Target, an archaeal DUF424 family protein or possibly one domain of it: MFILKIHKADNSQVVSVCDSDIVGKVFEEKGIVLDISKSFYSGKEKAIDDVISAISASGSAIIIGNTITAELEKRGIISESHISSIAGQRYAMIFRL

Starting design, a 91-residue minibinder: GYLRGSPNQLFLGPFPSPGGRPIKNVDYVRHRIDEELRKLTNNRYDIKAFADEEETSILVRVVAKDPNGEITDEDAERMDKLAEKVLKELQ

In silico complex, binder last:
């Protein structure tokens, strides 16, 4: 299961999604901080098919976690070359205008 | 804080509202953040601020206009601090 949030600006939106088991944590490596301690506290729990639908409907996405990145890579939605890592947590972004 | 997708693309935030309350004048706050960050960086970046559905946080998308350019760490840090400051000041 994954936690998903929608962010809106005029007629645009961004989806953010993370593995449910890392919500509320902070990851830091070499001065770079991935802080999700407050980012998803009000998000909605979703299964992978609902996450994929939300990403498809949005122009941009933030994807955080080892499980969600693996699932999206397996399905060809993101590629390994676009996956980054901080303190063992993989993440990716989609920028589609 | 901020998180890079690539050298020329990143997100700032999300920045929570003070006390977790809904953001007053959310559309005005988003546009002020857009404007202040564009000024700070001499319009080098495409900037758009987003609010979550509950209007309790701001997320900012930053993309370099120059396809060969990148968003410097200095600019990212300055934008991160300014966006947070603007949100707090307008509440």
């Amino acid at each position: 299961m994954f936690i998903l949030k929608i962010h809106k600006a005029d007629n645009s939106q961004v989806v953010s999604v993370c593995d449910s088991d890392i919500v509320g944590k902070v990851f830091e490596e070499k001065g770079i901080v991935l802080d999700i301690s407050k980012s998803f506290y009000s998000g909605k729990e979703k299964a992978i098919d609902d996450v994929i639908s939300a990403i498809s409907a949005s122009g941009s996405a933030i994807i955080i976690g080892n499980t969600i990145t693996a699932e999206l890579e397996k399905r060809g939605i993101i590629s390994e070359s676009h996956i980054s890592s901080i303190a063992g947590q993989r993440y990716a972004m989609i920028f589609r205008l | 804080g901020y998180l890079r997708g690539s050298p020329n693309q990143l997100f700032l935030g999300p920045f929570p509202s003070p006390g977790g309350r809904p953001i007053k004048n959310v559309d005005y706050v988003r546009h002020r953040i857009d404007e202040e960050l564009r000024k700070l960086t001499n319009n080098r970046y495409d900037i758009k601020a987003f609010a979550d559905e509950e209007e309790t946080s701001i997320l900012v998308r930053v993309v370099a206009k120059d396809p060969n350019g990148e968003i410097t760490d200095e600019d990212a840090e300055r934008m991160d601090k300014l966006a947070e400051k603007v949100l707090k000041e307008l509440q």

The site lay mostly on target strands. At one side, the binder's third strand met the stretch from target Lys5 to Val14, with binder Phe50 lying across it and binder Ala51 hydrogen-bonded to target Lys8, backbone to backbone. At the other, binder Leu3, Gln9 and Phe11 rested on a largely hydrophobic surface that included target Ile62, Tyr91, Met93 and Phe95. Binder loops reached target Ser39 and Ser42.

All structures and outcomes here were computed, with each verdict resting on a modelled interface and none on an experiment. Each round mutated the current lead, the best design up to that point, and was compared with it.

## Round 1: position 3

With isoleucine in place of Leu3, in the binder's first strand, predicted binding was essentially unchanged. Isoleucine kept leucine's packing against target Tyr91 and Met93 and also reached target Leu34. This hydrophobic patch apparently accepted either shape, and the extra contact brought no clear benefit. The starting design remained the current lead.

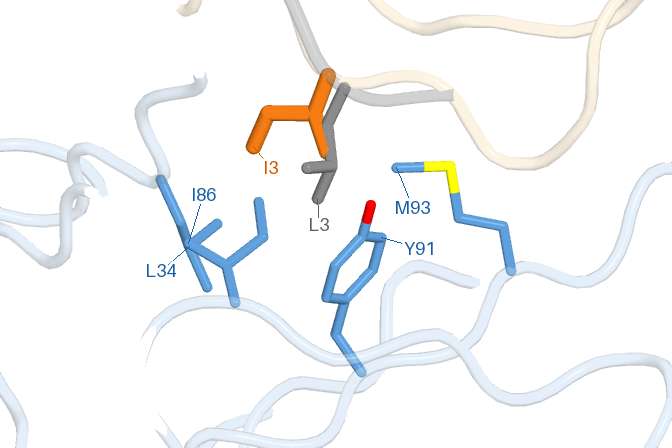
Isoleucine in place of binder Leu3 near target Leu34, Ile86, Tyr91 and Met93, with the old side chain gray, the new one orange and target residues blue. In every panel, a dashed line is a polar contact in that particular model; a bond that most other predictions lack is treated as absent in the text.

## Round 2: position 59

Phenylalanine in place of Leu59, in the fourth strand, reduced predicted binding. Both side chains contacted target His7, Val14 and Ile62, but binder Pro14 lost its contact with target Ser39. The larger, stiffer ring may have fitted less easily into the same space. The mutation was dropped.

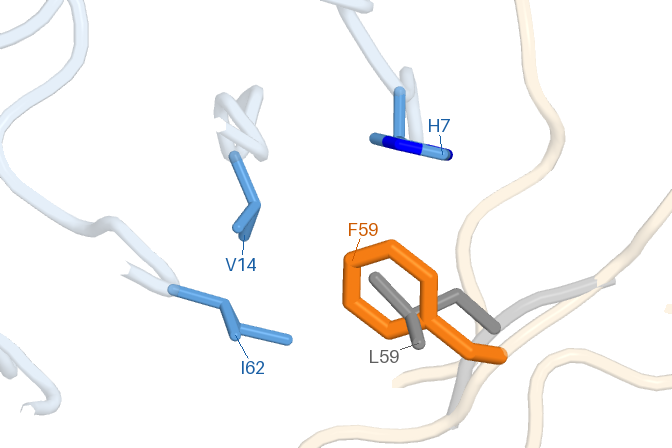
Phenylalanine in place of binder Leu59, with target His7, Val14 and Ile62.

## Round 3: position 16

Tryptophan in place of Pro16, in a binder loop, improved predicted binding. Proline had made no consistent contact, whereas tryptophan lay against target Lys38 and Ser39. A broad indole ring can cover the aliphatic part of a lysine, and this added surface probably outweighed the loss of contacts between binder Pro14 and target Ser39 and between binder Leu59 and target Val14. This design became the current lead.

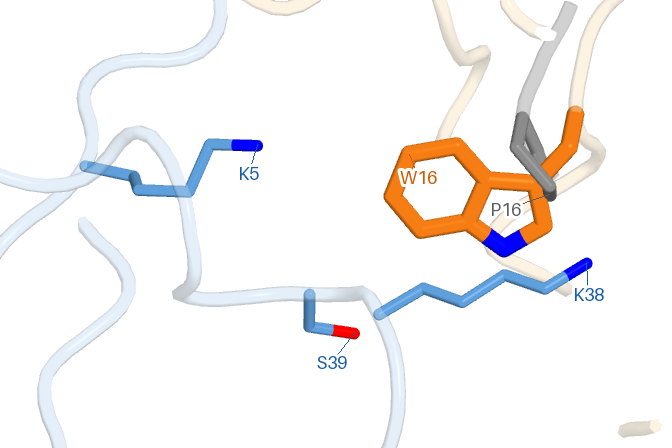
Tryptophan in place of binder Pro16, with target Lys5, Lys38 and Ser39.

## Round 4: positions 10 and 54

Isoleucine in place of Leu10, together with tyrosine in place of Glu54, greatly reduced predicted binding. In the current lead, Leu10 in the second strand only grazed target Phe95, and the loop residue Glu54 hydrogen-bonded to target Ser42. The variant could not be placed reliably on the target, so its contacts were unknown and neither mutation could be singled out. Both were discarded.

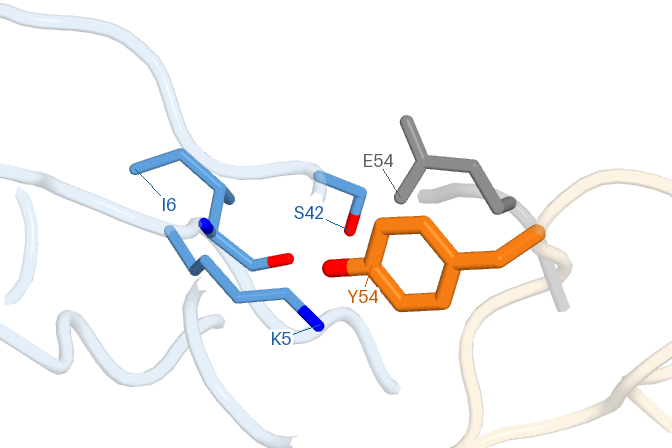
Tyrosine in place of binder Glu54, with the variant superimposed on the current lead's pose, beside target Lys5, Ile6 and Ser42.

## Round 5: position 9

With valine in place of Gln9, in the second strand, predicted binding was reduced. Glutamine had rested on target Phe95, while the shorter, branched valine merely brushed target Met93. Greater hydrophobicity seemingly did not make up for the lost reach, and Gln9 stayed.

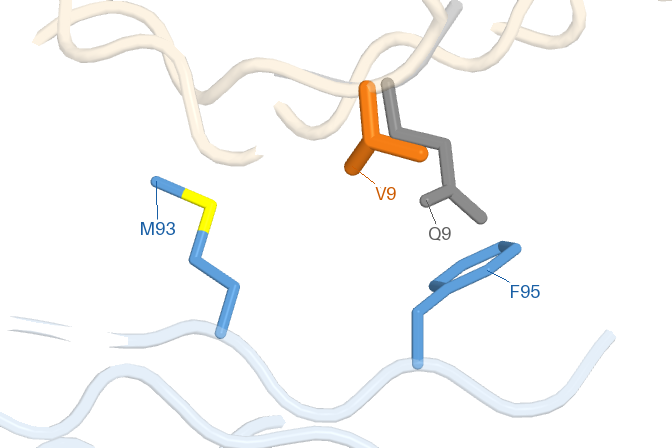
Valine in place of binder Gln9, with target Met93 and Phe95.

## Round 6: position 52

Tyrosine in place of Asp52, in the loop after the third strand, also reduced predicted binding. Aspartate had formed a salt bridge with target Lys5. Tyrosine instead lay against target Lys5 and His7 and hydrogen-bonded to the backbone of target Ser42. Next door, binder Glu53 lost its packing on target Ile6 and Lys8 and its salt bridge to the latter. The bulky ring may have disturbed the loop and left these lysines without acidic partners. It was not kept.

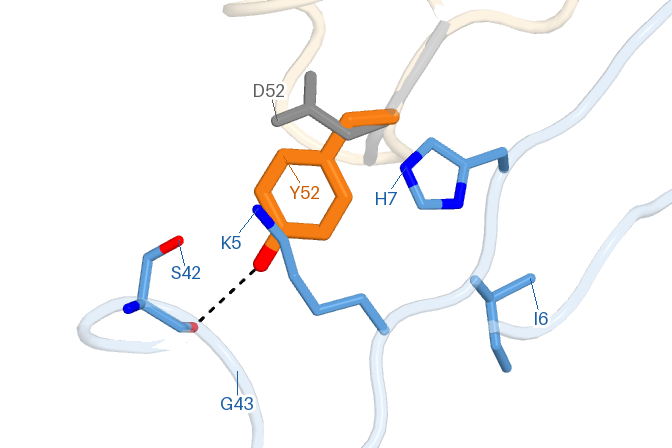
Tyrosine in place of binder Asp52, with target Lys5, Ile6, His7, Ser42 and Gly43.

## Round 7: position 9

When tryptophan stood in place of Gln9, predicted binding was sharply reduced. The ring kept glutamine's contact with target Phe95 and added target Met93 and Ile94, while binder Asp52 and Ser57 gained contacts with target His7. These gains did not explain the result. Together with round 5, it suggested that this position suited a slender side chain of moderate length. The current lead was retained.

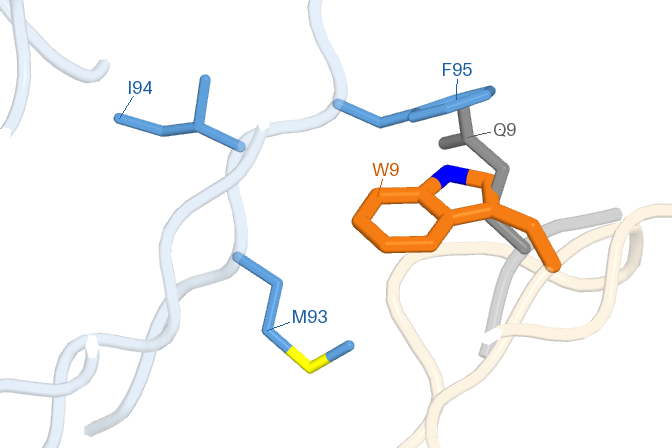
Tryptophan in place of binder Gln9, with target Met93, Ile94 and Phe95.

## Round 8: positions 16 and 63

Proline in place of Trp16, combined with alanine in place of Val63, reduced predicted binding. The return to proline gave up the contacts with target Lys38 and Ser39, and alanine in the fourth strand no longer reached target Phe95. Binder Leu59 regained target Val14. The outcome agreed with round 3 on the value of tryptophan, but left the separate cost of shortening Val63 unknown. Neither mutation went forward.

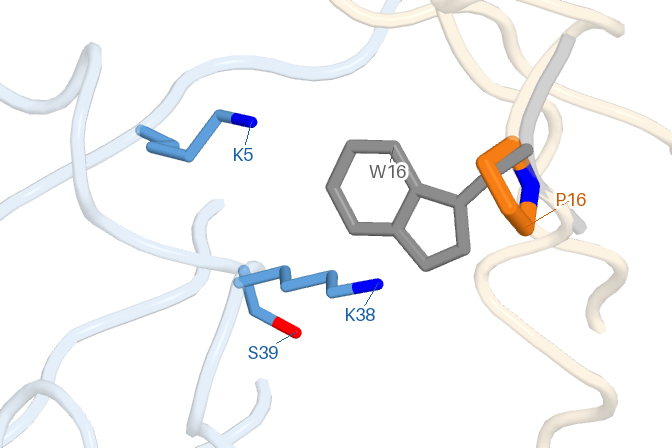
Proline in place of binder Trp16, with target Lys5, Lys38 and Ser39.

## Round 9: positions 9 and 16

With arginine in place of Gln9 and glutamate in place of Trp16, predicted binding was again reduced. Arginine lay on target Phe95 as glutamine had, and binder Leu59 recovered target Val14. Glutamate made only marginal contact with target Lys38 and Ser39, forming no salt bridge despite its complementary charge. Loss of the ring was a plausible cause, though arginine may have contributed. The pair was rejected.

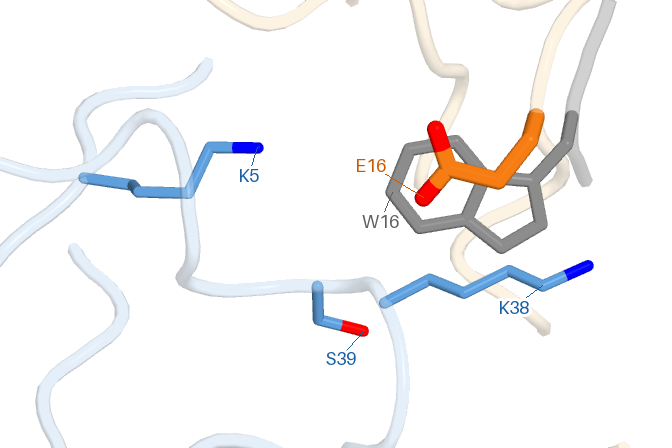
Glutamate in place of binder Trp16, with target Lys5, Lys38 and Ser39.

## Round 10: position 50

Isoleucine in place of Phe50, in the third strand, left predicted binding severely reduced. Phenylalanine had spanned target His7, Lys8, Ala9, Ser12, Gln13 and Val14, and without it no dependable arrangement of the complex emerged. The flat ring probably served as an anchor on these strands, covering a surface that a smaller, branched side chain could not. Phe50 was kept.

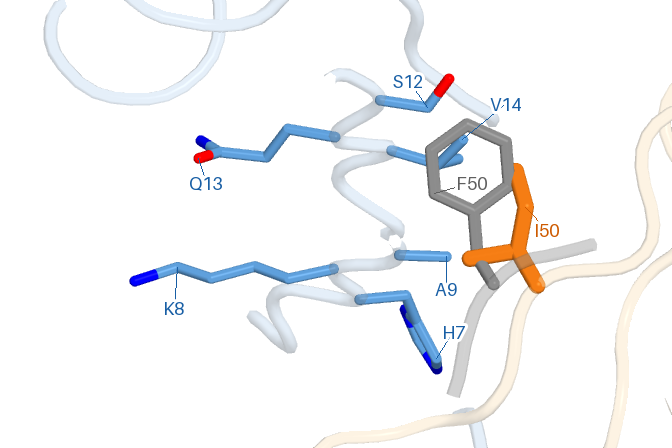
Isoleucine in place of binder Phe50, with target His7, Lys8, Ala9, Ser12, Gln13 and Val14.

## Round 11: position 10

Valine in place of Leu10 reduced predicted binding. Both residues made only glancing contact with target Phe95, and binder Val63 gained a contact with target Leu97, so the interface offered no clear explanation. Leucine may have supported the binder's own fold, which would also fit round 4. The current lead stood.

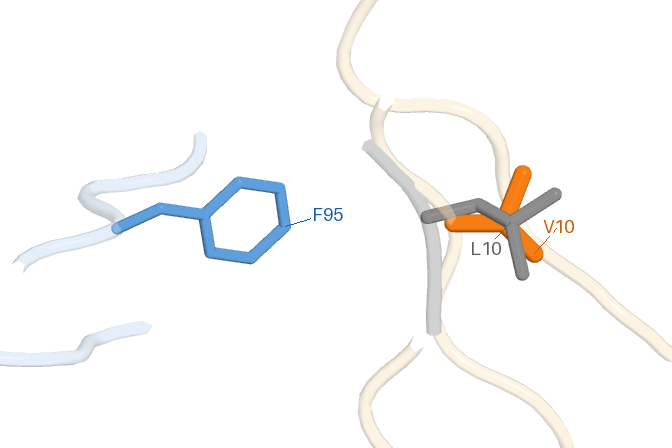
Valine in place of binder Leu10, with target Phe95.

## Round 12: positions 5 and 11

Phenylalanine in place of Gly5 and aspartate in place of Phe11 together greatly reduced predicted binding. Glycine, in the first strand, had only skimmed target Met93 and Phe95. Its replacement packed against target Ile62, Tyr91, Ala92 and Met93 and made a backbone hydrogen bond with target Ser84.

In the second strand, Phe11 had covered target Val14, Ile62, Met93 and Phe95, whereas aspartate scarcely met Ile62 and Met93. The contacts of binder Leu3, Leu59 and Arg61 also shifted. A charge facing this hydrophobic surface was probably costly, but crowding by the new ring could not be excluded. Both mutations were dropped.

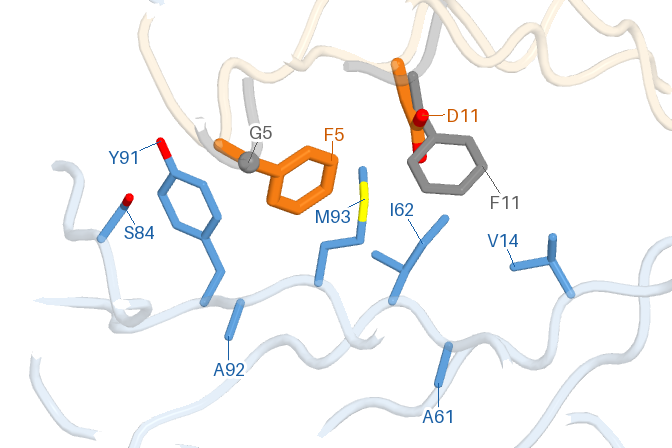
Phenylalanine in place of binder Gly5 and aspartate in place of binder Phe11, with target Val14, Ala61, Ile62, Ser84, Tyr91, Ala92 and Met93.

## Round 13: positions 14 and 51

With tyrosine in place of Pro14 and glutamine in place of Ala51, predicted binding was strongly reduced. The loop proline had been at the margin of target Ser39, while tyrosine lay against target His7 and Ser39 and hydrogen-bonded to target Ser16. Glutamine preserved alanine's backbone bond to target Lys8.

Binder Lys48, Asp52 and Ser57 gained contacts. However, Arg30 in the binder's helix lost target Ala9 and its salt bridge with target Asp10, and binder Glu53 lost its backbone bond to target Ile6. The binder may have shifted along this edge, through either mutation or both. Neither was kept.

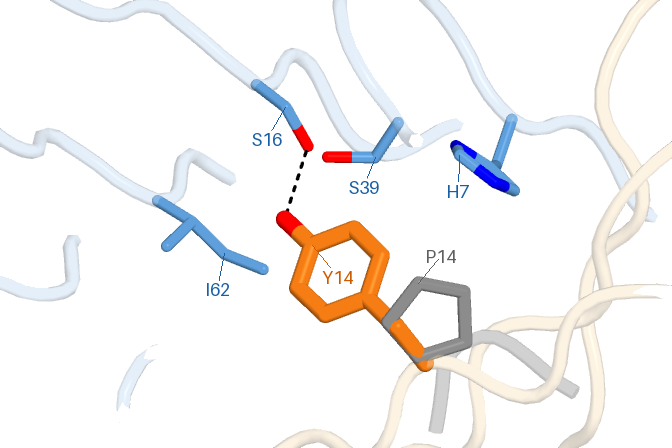
Tyrosine in place of binder Pro14, with target His7, Ser16, Ser39 and Ile62.

## Round 14: positions 3 and 52

Glutamate in place of Leu3, paired with threonine in place of Asp52, reduced predicted binding by a wide margin. Glutamate kept target Met93 but lost target Tyr91. Threonine contacted target Lys5 without aspartate's salt bridge, which passed to binder Glu54, and binder Val63 gained target Leu97. A carboxylate plausibly suited the hydrophobic patch less well than leucine or isoleucine, although the two mutations were not separated. The current lead did not change.

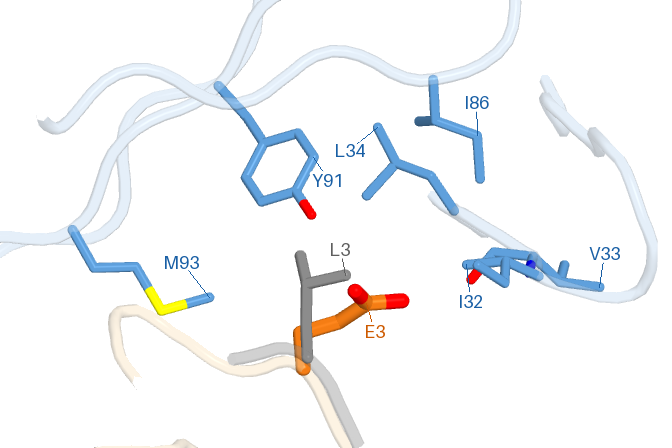
Glutamate in place of binder Leu3, with target Ile32, Val33, Leu34, Ile86, Tyr91 and Met93.

## Round 15: position 48

Tyrosine in place of Lys48, in the third strand, brought a large reduction in predicted binding. Lysine had lain against target Ala9, but tyrosine found no lasting contact, and binder Val63 lost target Phe95. A flexible, positive side chain may have suited this spot near target Asp10 better than a rigid ring, though no salt bridge from Lys48 was seen. The mutation was discarded.

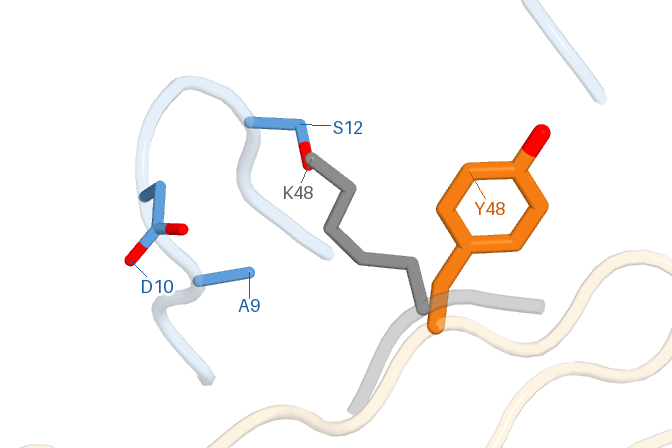
Tyrosine in place of binder Lys48, with target Ala9, Asp10 and Ser12.

## Round 16: positions 11 and 52

With methionine in place of Phe11 and proline in place of Asp52, predicted binding was improved. Methionine retained only target Ile62 among phenylalanine's partners. Proline rested on target Lys5, whose salt bridge moved from binder position 52 to Glu54. Binder Asp46 and Arg61 gained target Leu97, while binder Glu53 lost its backbone bond to target Ile6 and its packing on Ile6 and Lys8.

The contacts alone did not account for the gain, since the same salt bridge had appeared in round 14. Proline may have stiffened the loop, or flexible methionine may have let the surfaces settle together, but neither was tested alone. Both entered the current lead.

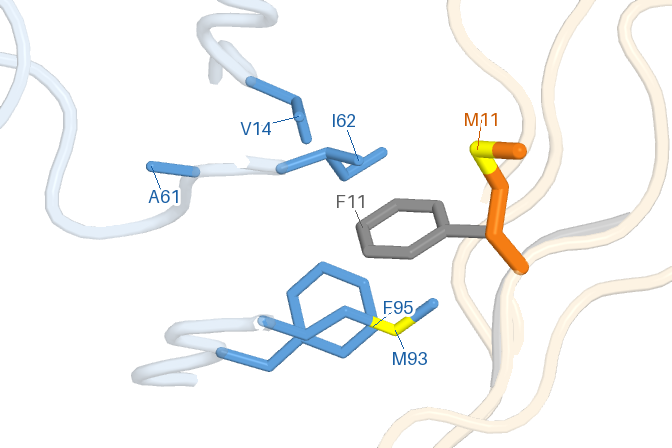
Methionine in place of binder Phe11, with target Val14, Ala61, Ile62, Met93 and Phe95.

## Round 17: position 52

Lysine in place of Pro52 greatly reduced predicted binding. It contacted target Lys5, as proline had, and also target His7, but brought its positive charge close to that of Lys5. Binder Glu54 lost its hydrogen bond to target Ser42, although binder Glu53 regained its backbone bond to target Ile6 and binder Leu3 reached target Leu34. Charge repulsion, perhaps with a loosened loop, was the likely cause. Pro52 stayed.

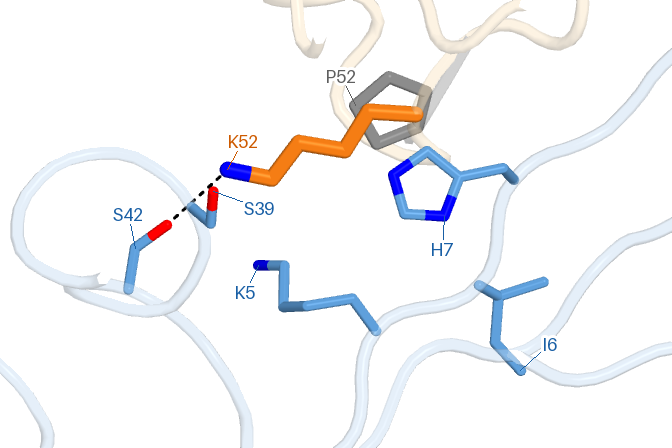
Lysine in place of binder Pro52, with target Lys5, Ile6, His7, Ser39 and Ser42.

## The final design

The best design overall came from round 16: GYLRGSPNQLMLGPFWSPGGRPIKNVDYVRHRIDEELRKLTNNRYDIKAFAPEEETSILVRVVAKDPNGEITDEDAERMDKLAEKVLKELQ

It carried methionine in place of Phe11, tryptophan in place of Pro16 and proline in place of Asp52. Predicted binding was greatly improved over the starting design, and the interface was modelled with confidence.

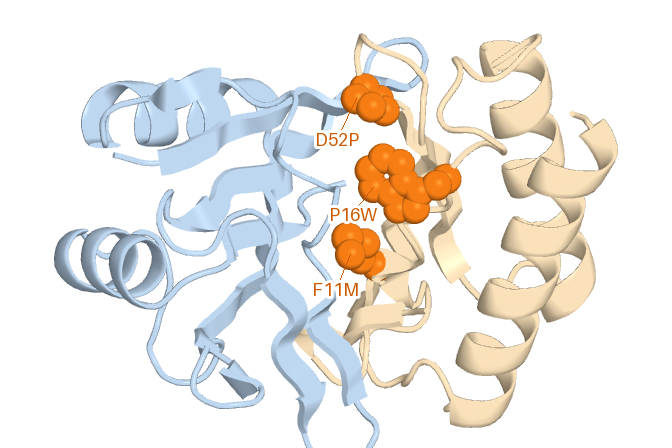
The final complex, with the target pale blue, the binder pale orange and side chains that differ from the starting design as orange spheres.

## What the predictions favored

Along target His7 to Val14, the predictions favored an aromatic anchor at binder position 50, flanked by Lys48 and the backbone bond from position 51, with leucine preferred to phenylalanine at position 59. A second ring, binder Trp16, suited target Lys38 and Ser39.

Across target Ile62, Tyr91, Met93 and Phe95, they favored leucine or isoleucine at binder position 3, glutamine at 9, leucine at 10 and a hydrophobic residue at 11. Near target Lys5, the best arrangement was proline at binder position 52, in a design that also had Met11, with Glu54 supplying the negative charge.

The predictions argued against a positive charge beside target Lys5 and, less directly, against acidic residues facing the hydrophobic surface. They also disfavored bulky rings at binder positions 9, 48, 52 and 59, even where those rings touched more of the target.